# Mutating a helical minibinder against an OsmC family peroxiredoxin

The target was a bacterial OsmC family peroxiredoxin: MSHISTVRYTGNLHNDLTHLQSGDTISTDAPTDNNGKGEAFSPTDLLATSLAACALTIMGMKADDLSVGLAGARAEVGKEMAANPRRVAKVTVDFYLNADLDERSRAVLEAAAHTCPVAKSLSADLVQEFVFHYE

The starting design was an 84-residue minibinder: SRVEQVEASMERAVARFRQSVEIAADLIARLARWYREKGEPEEGFLADVREILENLAEDYEMFVREYARLERELAEAEREEAAQ

Computed backbone of the complex, before any changes:
Amino acid sequence: MSHISTVRYTGNLHNDLTHLQSGDTISTDAPTDNNGKGEAFSPTDLLATSLAACALTIMGMKADDLSVGLAGARAEVGKEMAANPRRVAKVTVDFYLNADLDERSRAVLEAAAHTCPVAKSLSADLVQEFVFHYE
Amino acid sequence: SRVEQVEASMERAVARFRQSVEIAADLIARLARWYREKGEPEEGFLADVREILENLAEDYEMFVREYARLERELAEAEREEAAQ
């Protein structure tokens, strides 16, 4: 019904995105391997990164339910492109979580990550690979 | 060919659901070991397992819808190929 954001093309394969409720802004550039300058996230970088952000958010909610701390958890995101047509073939997310988490908390949090809405929304042809590291 | 493309998508859908099953099985096994080693109440283990299975059921429903769609596409593609 209502719009969540605006996107303005500013030339040179660059866009300014505005989140309407908050006023937050993001920029995108086409990647250097697709005639862009690579000075910001590409649109497919955002798609891949949103998977990690969604998973961490759901894990954060579960961590609260477990009364464990997840602050400081981080993720590193990889993206692989395919051709014919050009598309995201694979997103890898390496999560780094606190080694103090006991094995039940680890299992429950890992389960939560896999339930995130972005994961369920992505094409079945896009391979999602989650790897969990405890440090 | 379109038939080959649809068949590949069907294999992909099965593989994605198989992965969900494998993840659930691994997590349940890890929980089982933890509850046994800690001597924690069986009720907690069963509750944790139930939550994992509820997510797997959601993945199953998504798989069923996708597979049914692909079966219809396969039948259409096969009819088109037979008409050539």

All structures and binding effects described here were predicted by computation, and none was measured.

The site centered on a helical stretch of the target, where A107, A111 and H114 lay among the charged R104, E110 and K120, followed by a loop carrying D125. Binder helix 1 ran along this surface to the loop, while helix 2 met target K62, R104, T115 and K120. Each mutant was made from, and compared with, the best design so far, called the reference.

## Charged side chains and the target's alanine patch

R30L replaced a helix 1 arginine that formed a salt bridge with target E110. Predicted affinity was far lower, and the mutant could not be placed on the target with confidence. Leucine cannot pair with a carboxylate, so the bridge may have helped anchor the helix.

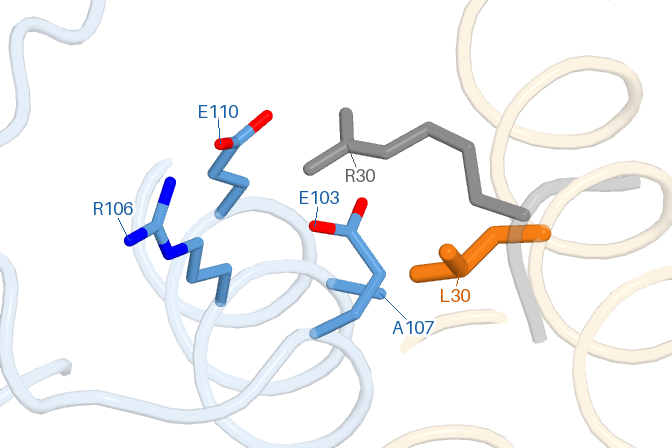
R30L laid onto the earlier design's pose, with the old side chain in gray, the new one in orange, and target E103, R106, A107 and E110 in blue. Here and below, any dashes link polar atoms that lie close in one sampled model; only those that persist from model to model count as bonds in the text.

On helix 2, E58K reversed the charge of a glutamate paired with target K120. This left predicted affinity about the same. The lysine found no steady partner, while binder Q19 gained a hydrogen bond to the backbone of target Q128. Binder N55 and D59 also engaged target K120 in the reference, perhaps making this bridge dispensable. The mutation was not kept.

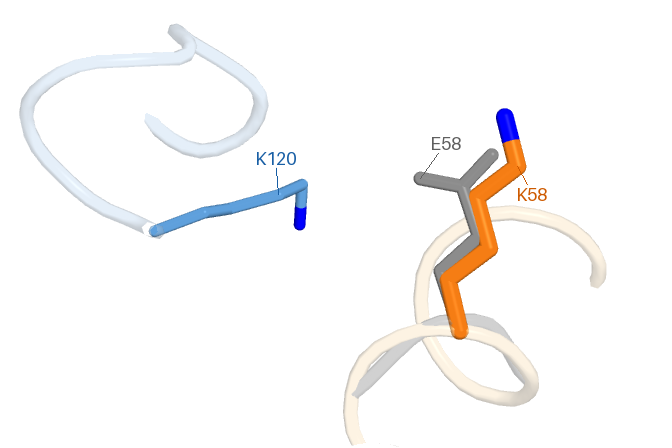
E58K beside target K120.

R36V changed a helix 1 arginine that had no steady contact with the target. Predicted affinity was higher, and the mutant became the reference. The valine made no steady contact either, and binder R12 now sat near the like-charged target R87. These contacts do not explain the gain.

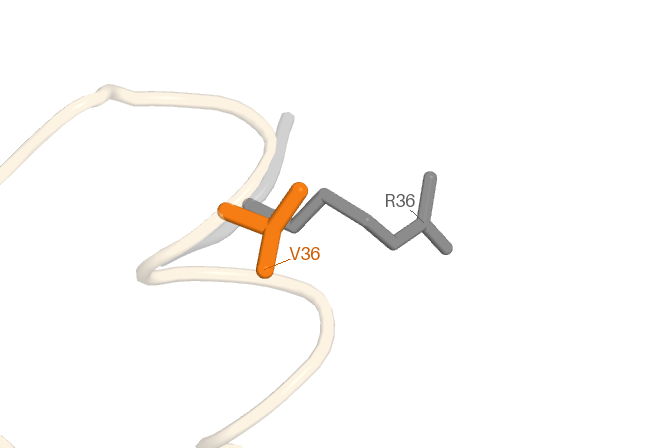
R36V, with no target residue close enough to be drawn.

L27R put a charge on helix 1 where leucine had rested against target A107 and A111. The result was a far lower predicted affinity, with no reliable binding pose. Alanines offer only methyl groups, so the arginine probably had nothing to compensate for burying its charge.

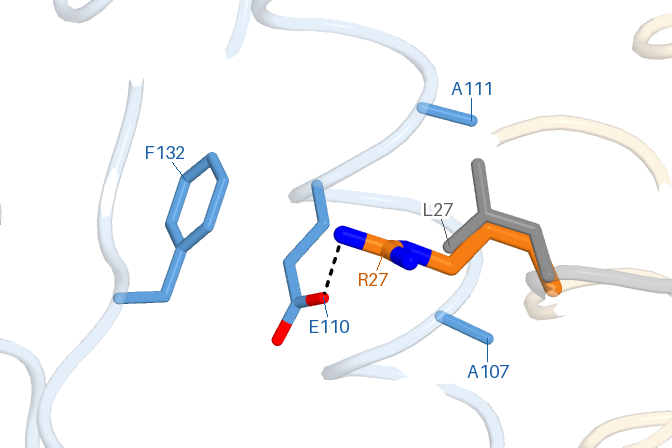
L27R with target A107, E110, A111 and F132.

## The D125 loop and the adjoining strand

S9R lengthened a helix 1 residue that hydrogen-bonded to target D125 in the reference. With a higher predicted affinity, this mutant took over as the reference. The arginine lay against the same aspartate and formed a salt bridge with it, so added reach and a complementary charge were the likely benefits.

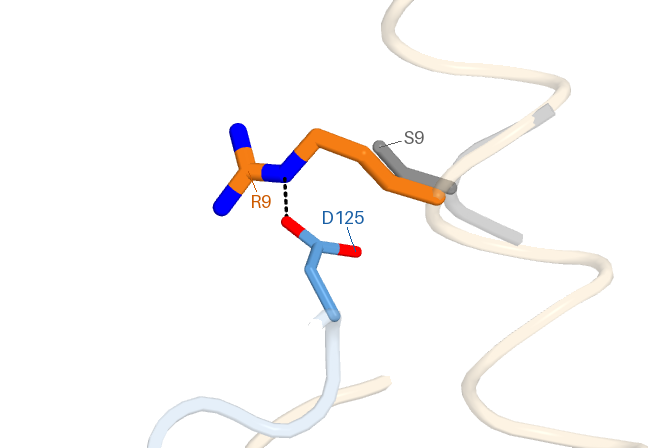
S9R beside target D125.

Farther along helix 1, Q19R replaced a glutamine that only grazed target Q128. Predicted affinity hardly moved, and the reference stayed. The arginine merely brushed target V127, apparently too lightly to matter.

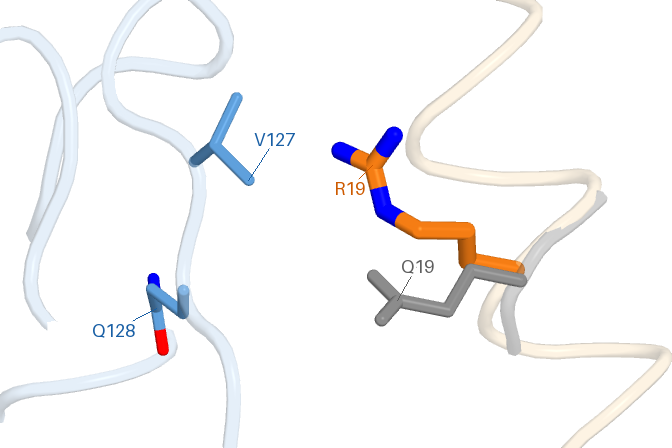
Q19R near target V127 and Q128.

## The helical face from R104 to K120

One mutant combined L27V, L31V, N55W and E58W. On helix 1, L27 had touched target A107 and A111, and L31 target R104 and A107. On helix 2, N55 had met target T115 and hydrogen-bonded to target K120, the salt-bridge partner of binder E58. Together, the mutations gave a far lower predicted affinity.

V27 kept the leucine's partners, but V31 lost target A107. W55 spread over target K62, A111, A112 and T115, and W58 leaned on target K120, which lost its polar bonds to both positions and its contact with binder M62. Binder D26 also came near the like-charged target E110. Bulk may have been a poor substitute for polar pairing, but no single mutation can be blamed.

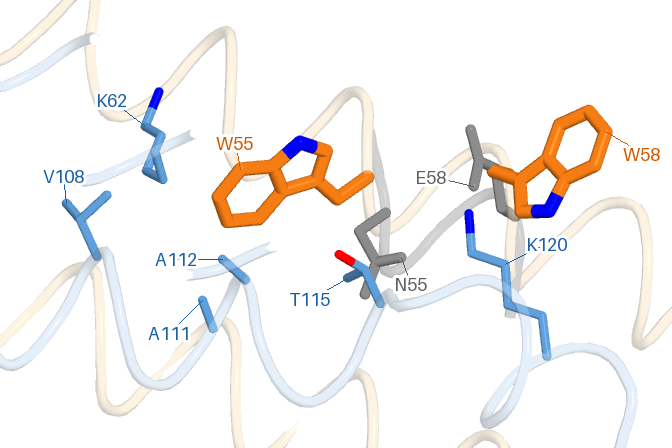
N55W and E58W with target K62, V108, A111, A112, T115 and K120.

Y35Q exchanged a helix 1 tyrosine that lay against target R104 and hydrogen-bonded to it. Predicted affinity came out far lower. The glutamine made no steady contact, although binder D48 and I52 picked up target V108 and A111, respectively. Tyrosine probably suited this spot by offering the arginine both a flat ring and a hydroxyl group.

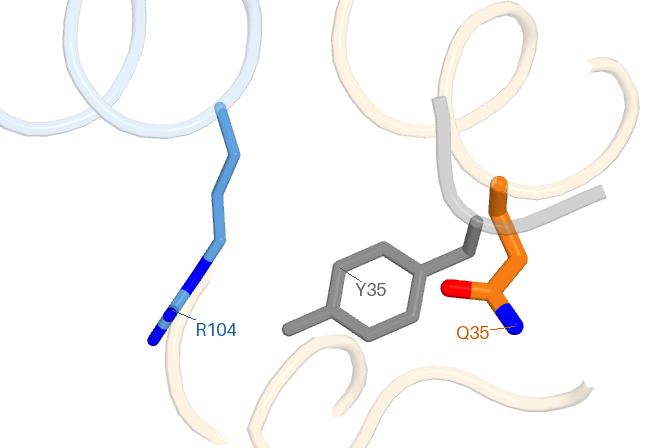
Y35Q beside target R104.

L27M swapped the leucine over target A107 and A111 for a longer, unbranched side chain. The mutant had a lower predicted affinity. Methionine kept both contacts and also reached target E110, but its flexible chain may have fitted the patch less snugly.

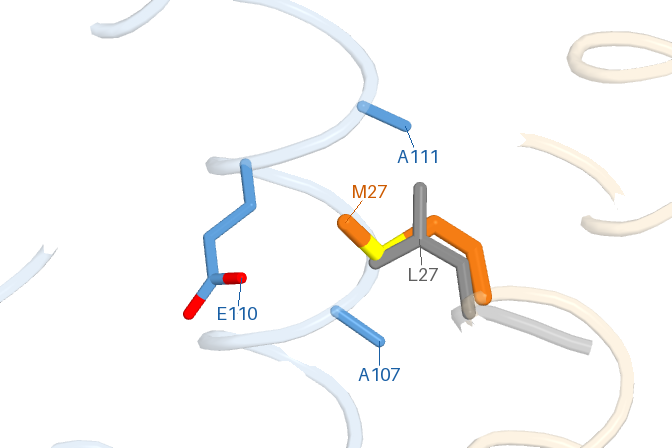
L27M with target A107, E110 and A111.

## The rim of the site and the binder's free surface

R12Q neutralized a helix 1 arginine that, in the reference, lay against target D125 and formed a salt bridge with it, close to target R87. Predicted affinity was essentially unchanged, and the mutation was not retained. Glutamine still touched the aspartate. Losing an attraction and a repulsion together may have roughly balanced out.

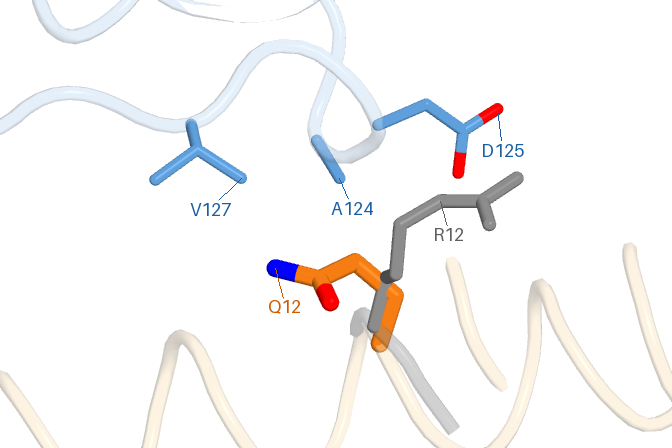
R12Q with target A124, D125 and V127.

Q19R returned alongside E42I, E66D and E76R on helix 2. Binder Q19 had grazed target Q128 and E66 had rested on target A124, while binder E42 and E76 had no steady partners. Predicted affinity was higher, and all four mutations entered the reference.

R19 only skimmed target V127, Q128 and E129, D66 scarcely reached target A124, and the other two still lacked steady contacts. The interface offers no clear reason for the gain. Q19R alone had been neutral, so the cause presumably lay in the other mutations or the combination.

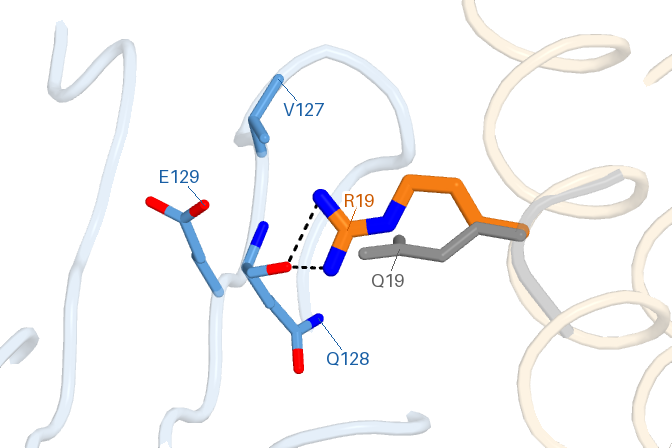
Q19R near target V127, Q128 and E129.

## Around target R104, A107 and V108

L27F placed an aromatic ring where leucine covered target A107 and A111. This made predicted affinity far lower. The ring touched target E110, A111 and H114 but no longer A107, suggesting that it was too large to sit where leucine had.

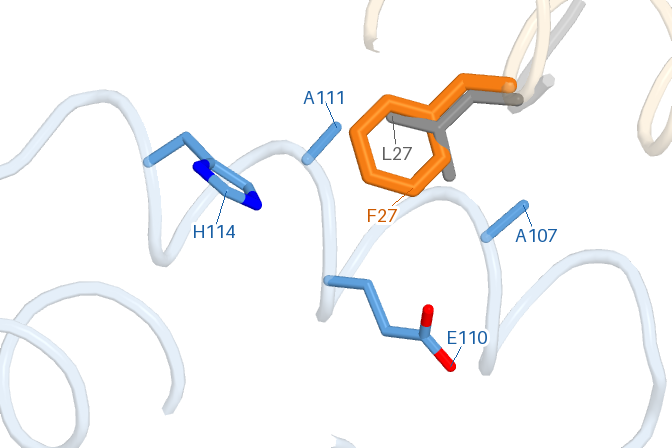
L27F with target A107, E110, A111 and H114.

D48F replaced the helix 2 aspartate that formed a salt bridge with target R104. A far lower predicted affinity followed. Phenylalanine contacted target L66, R104 and V108, but the bridge was gone, as was the hydrogen bond from binder Y35 to that arginine. The added nonpolar contact apparently could not repay those losses.

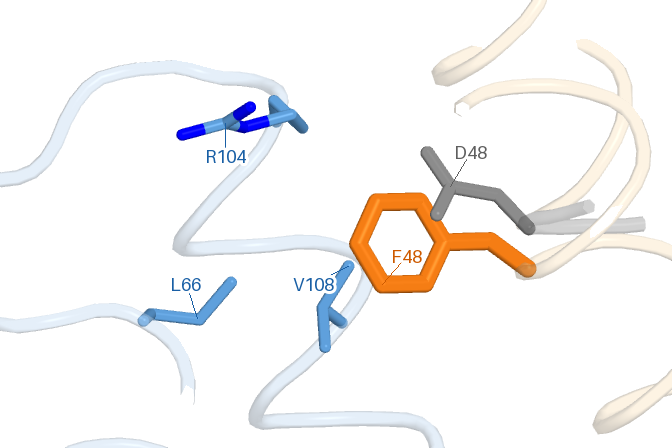
D48F with target L66, R104 and V108.

L31W enlarged the helix 1 residue lying against target R104 and A107. For this mutant, predicted affinity was far lower. Tryptophan kept both partners and added target V108, while binder N55 lost its hydrogen bond to target K120. The large ring may have shifted how the binder sat.

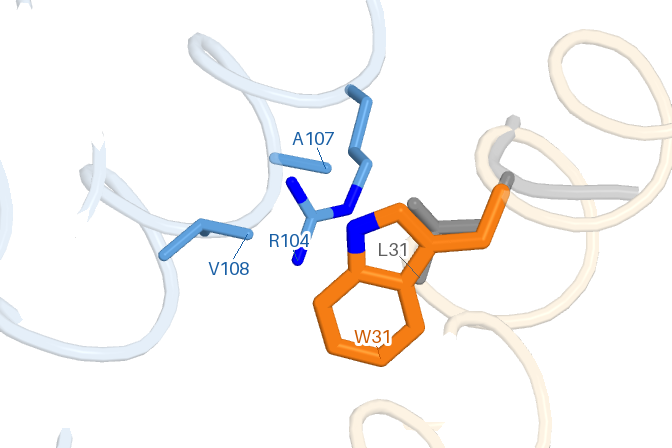
L31W with target R104, A107 and V108.

## Along the binder's contact face

R19T, L27Y, Y35S and M62K were made together. In the reference, binder R19 skimmed the target strand, L27 covered the alanine patch, Y35 engaged target R104, and M62 on helix 2 touched target K120. The combination had a far lower predicted affinity.

Y27 kept the alanines, reached target H114 and hydrogen-bonded to target E110. However, binder T19 and S35 had no steady contacts, and the new lysine hardly met target K120. Binder R9 also lost its salt bridge, and N55 its hydrogen bond. The earlier single mutants make positions 27 and 35 plausible causes, though their shares cannot be separated.

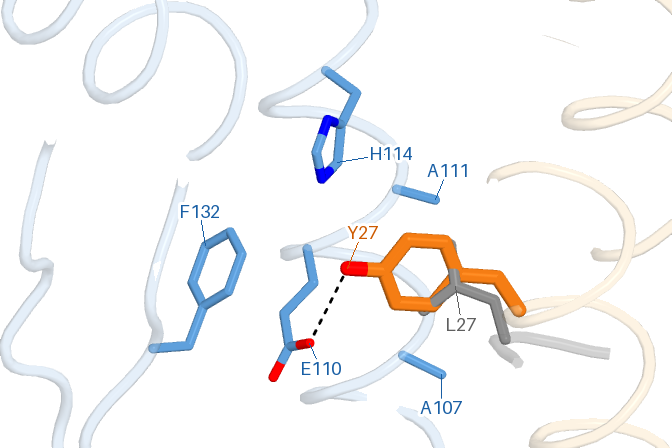
L27Y with target A107, E110, A111, H114 and F132.

R12F substituted a ring for the arginine paired with target D125 near target R87. Predicted affinity proved far lower. Phenylalanine lay against target D125 and V127, while binder R16 lost its hydrogen bonds to the backbone of target A119 and L122 and gained one to that of A124. Since glutamine had been tolerated here, disturbing R16 is a likelier cause than losing the charge.

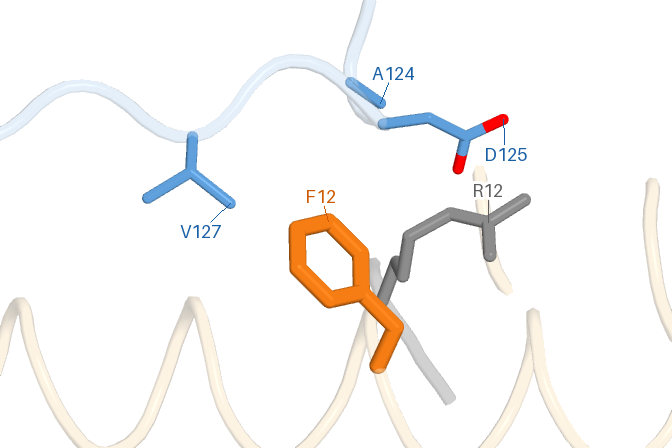
R12F with target A124, D125 and V127.

I23V shortened the helix 1 isoleucine resting on target H114. There was little change in predicted affinity, and the reference stood. Valine kept the histidine contact, so the extra carbon probably contributed little.

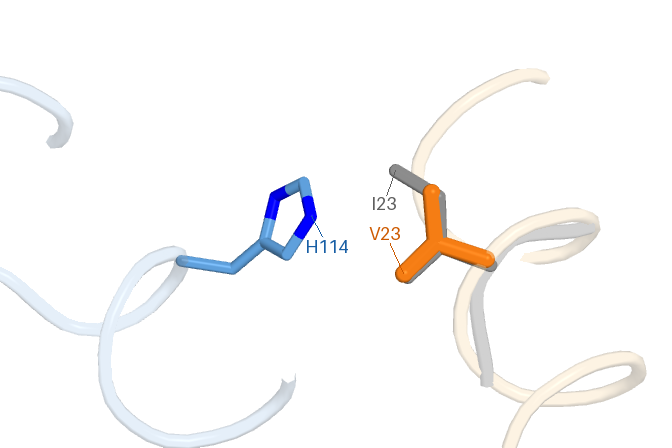
I23V beside target H114.

## The whole interface

The best design carried S9R, Q19R, R36V, E42I, E66D and E76R, and its predicted affinity was far higher than the starting design's.

Its sequence was: SRVEQVEARMERAVARFRRSVEIAADLIARLARWYVEKGEPIEGFLADVREILENLAEDYEMFVRDYARLERELARAEREEAAQ

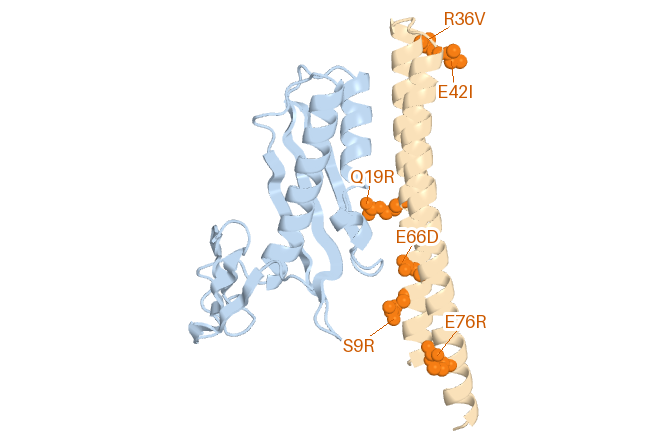
The final complex, with the target in pale blue, the binder in pale orange, and side chains that differ from the start as orange spheres.

On the target's helical face, the predictions favored leucines at binder positions 27 and 31, flanked by matched polar partners: R30 for target E110, and Y35 and D48 for target R104. At the loop, they favored arginine at position 9 for target D125 and, by inference, an undisturbed R16 bonding to the target backbone. Binder N55, E58, D59 and M62 surrounded target K120, although position 58 tolerated lysine. Position 12 accepted arginine or glutamine, position 23 accepted isoleucine or valine, and valine was preferred to arginine at 36 despite making no steady contact.

The predictions disfavored charge or extra length at position 27, aromatic rings at 12, 27, 31 and 48, and removal of the polar partners of target R104 and E110. Touching more target residues did not in itself raise predicted affinity, and matching the size and polarity of each patch appeared to matter more.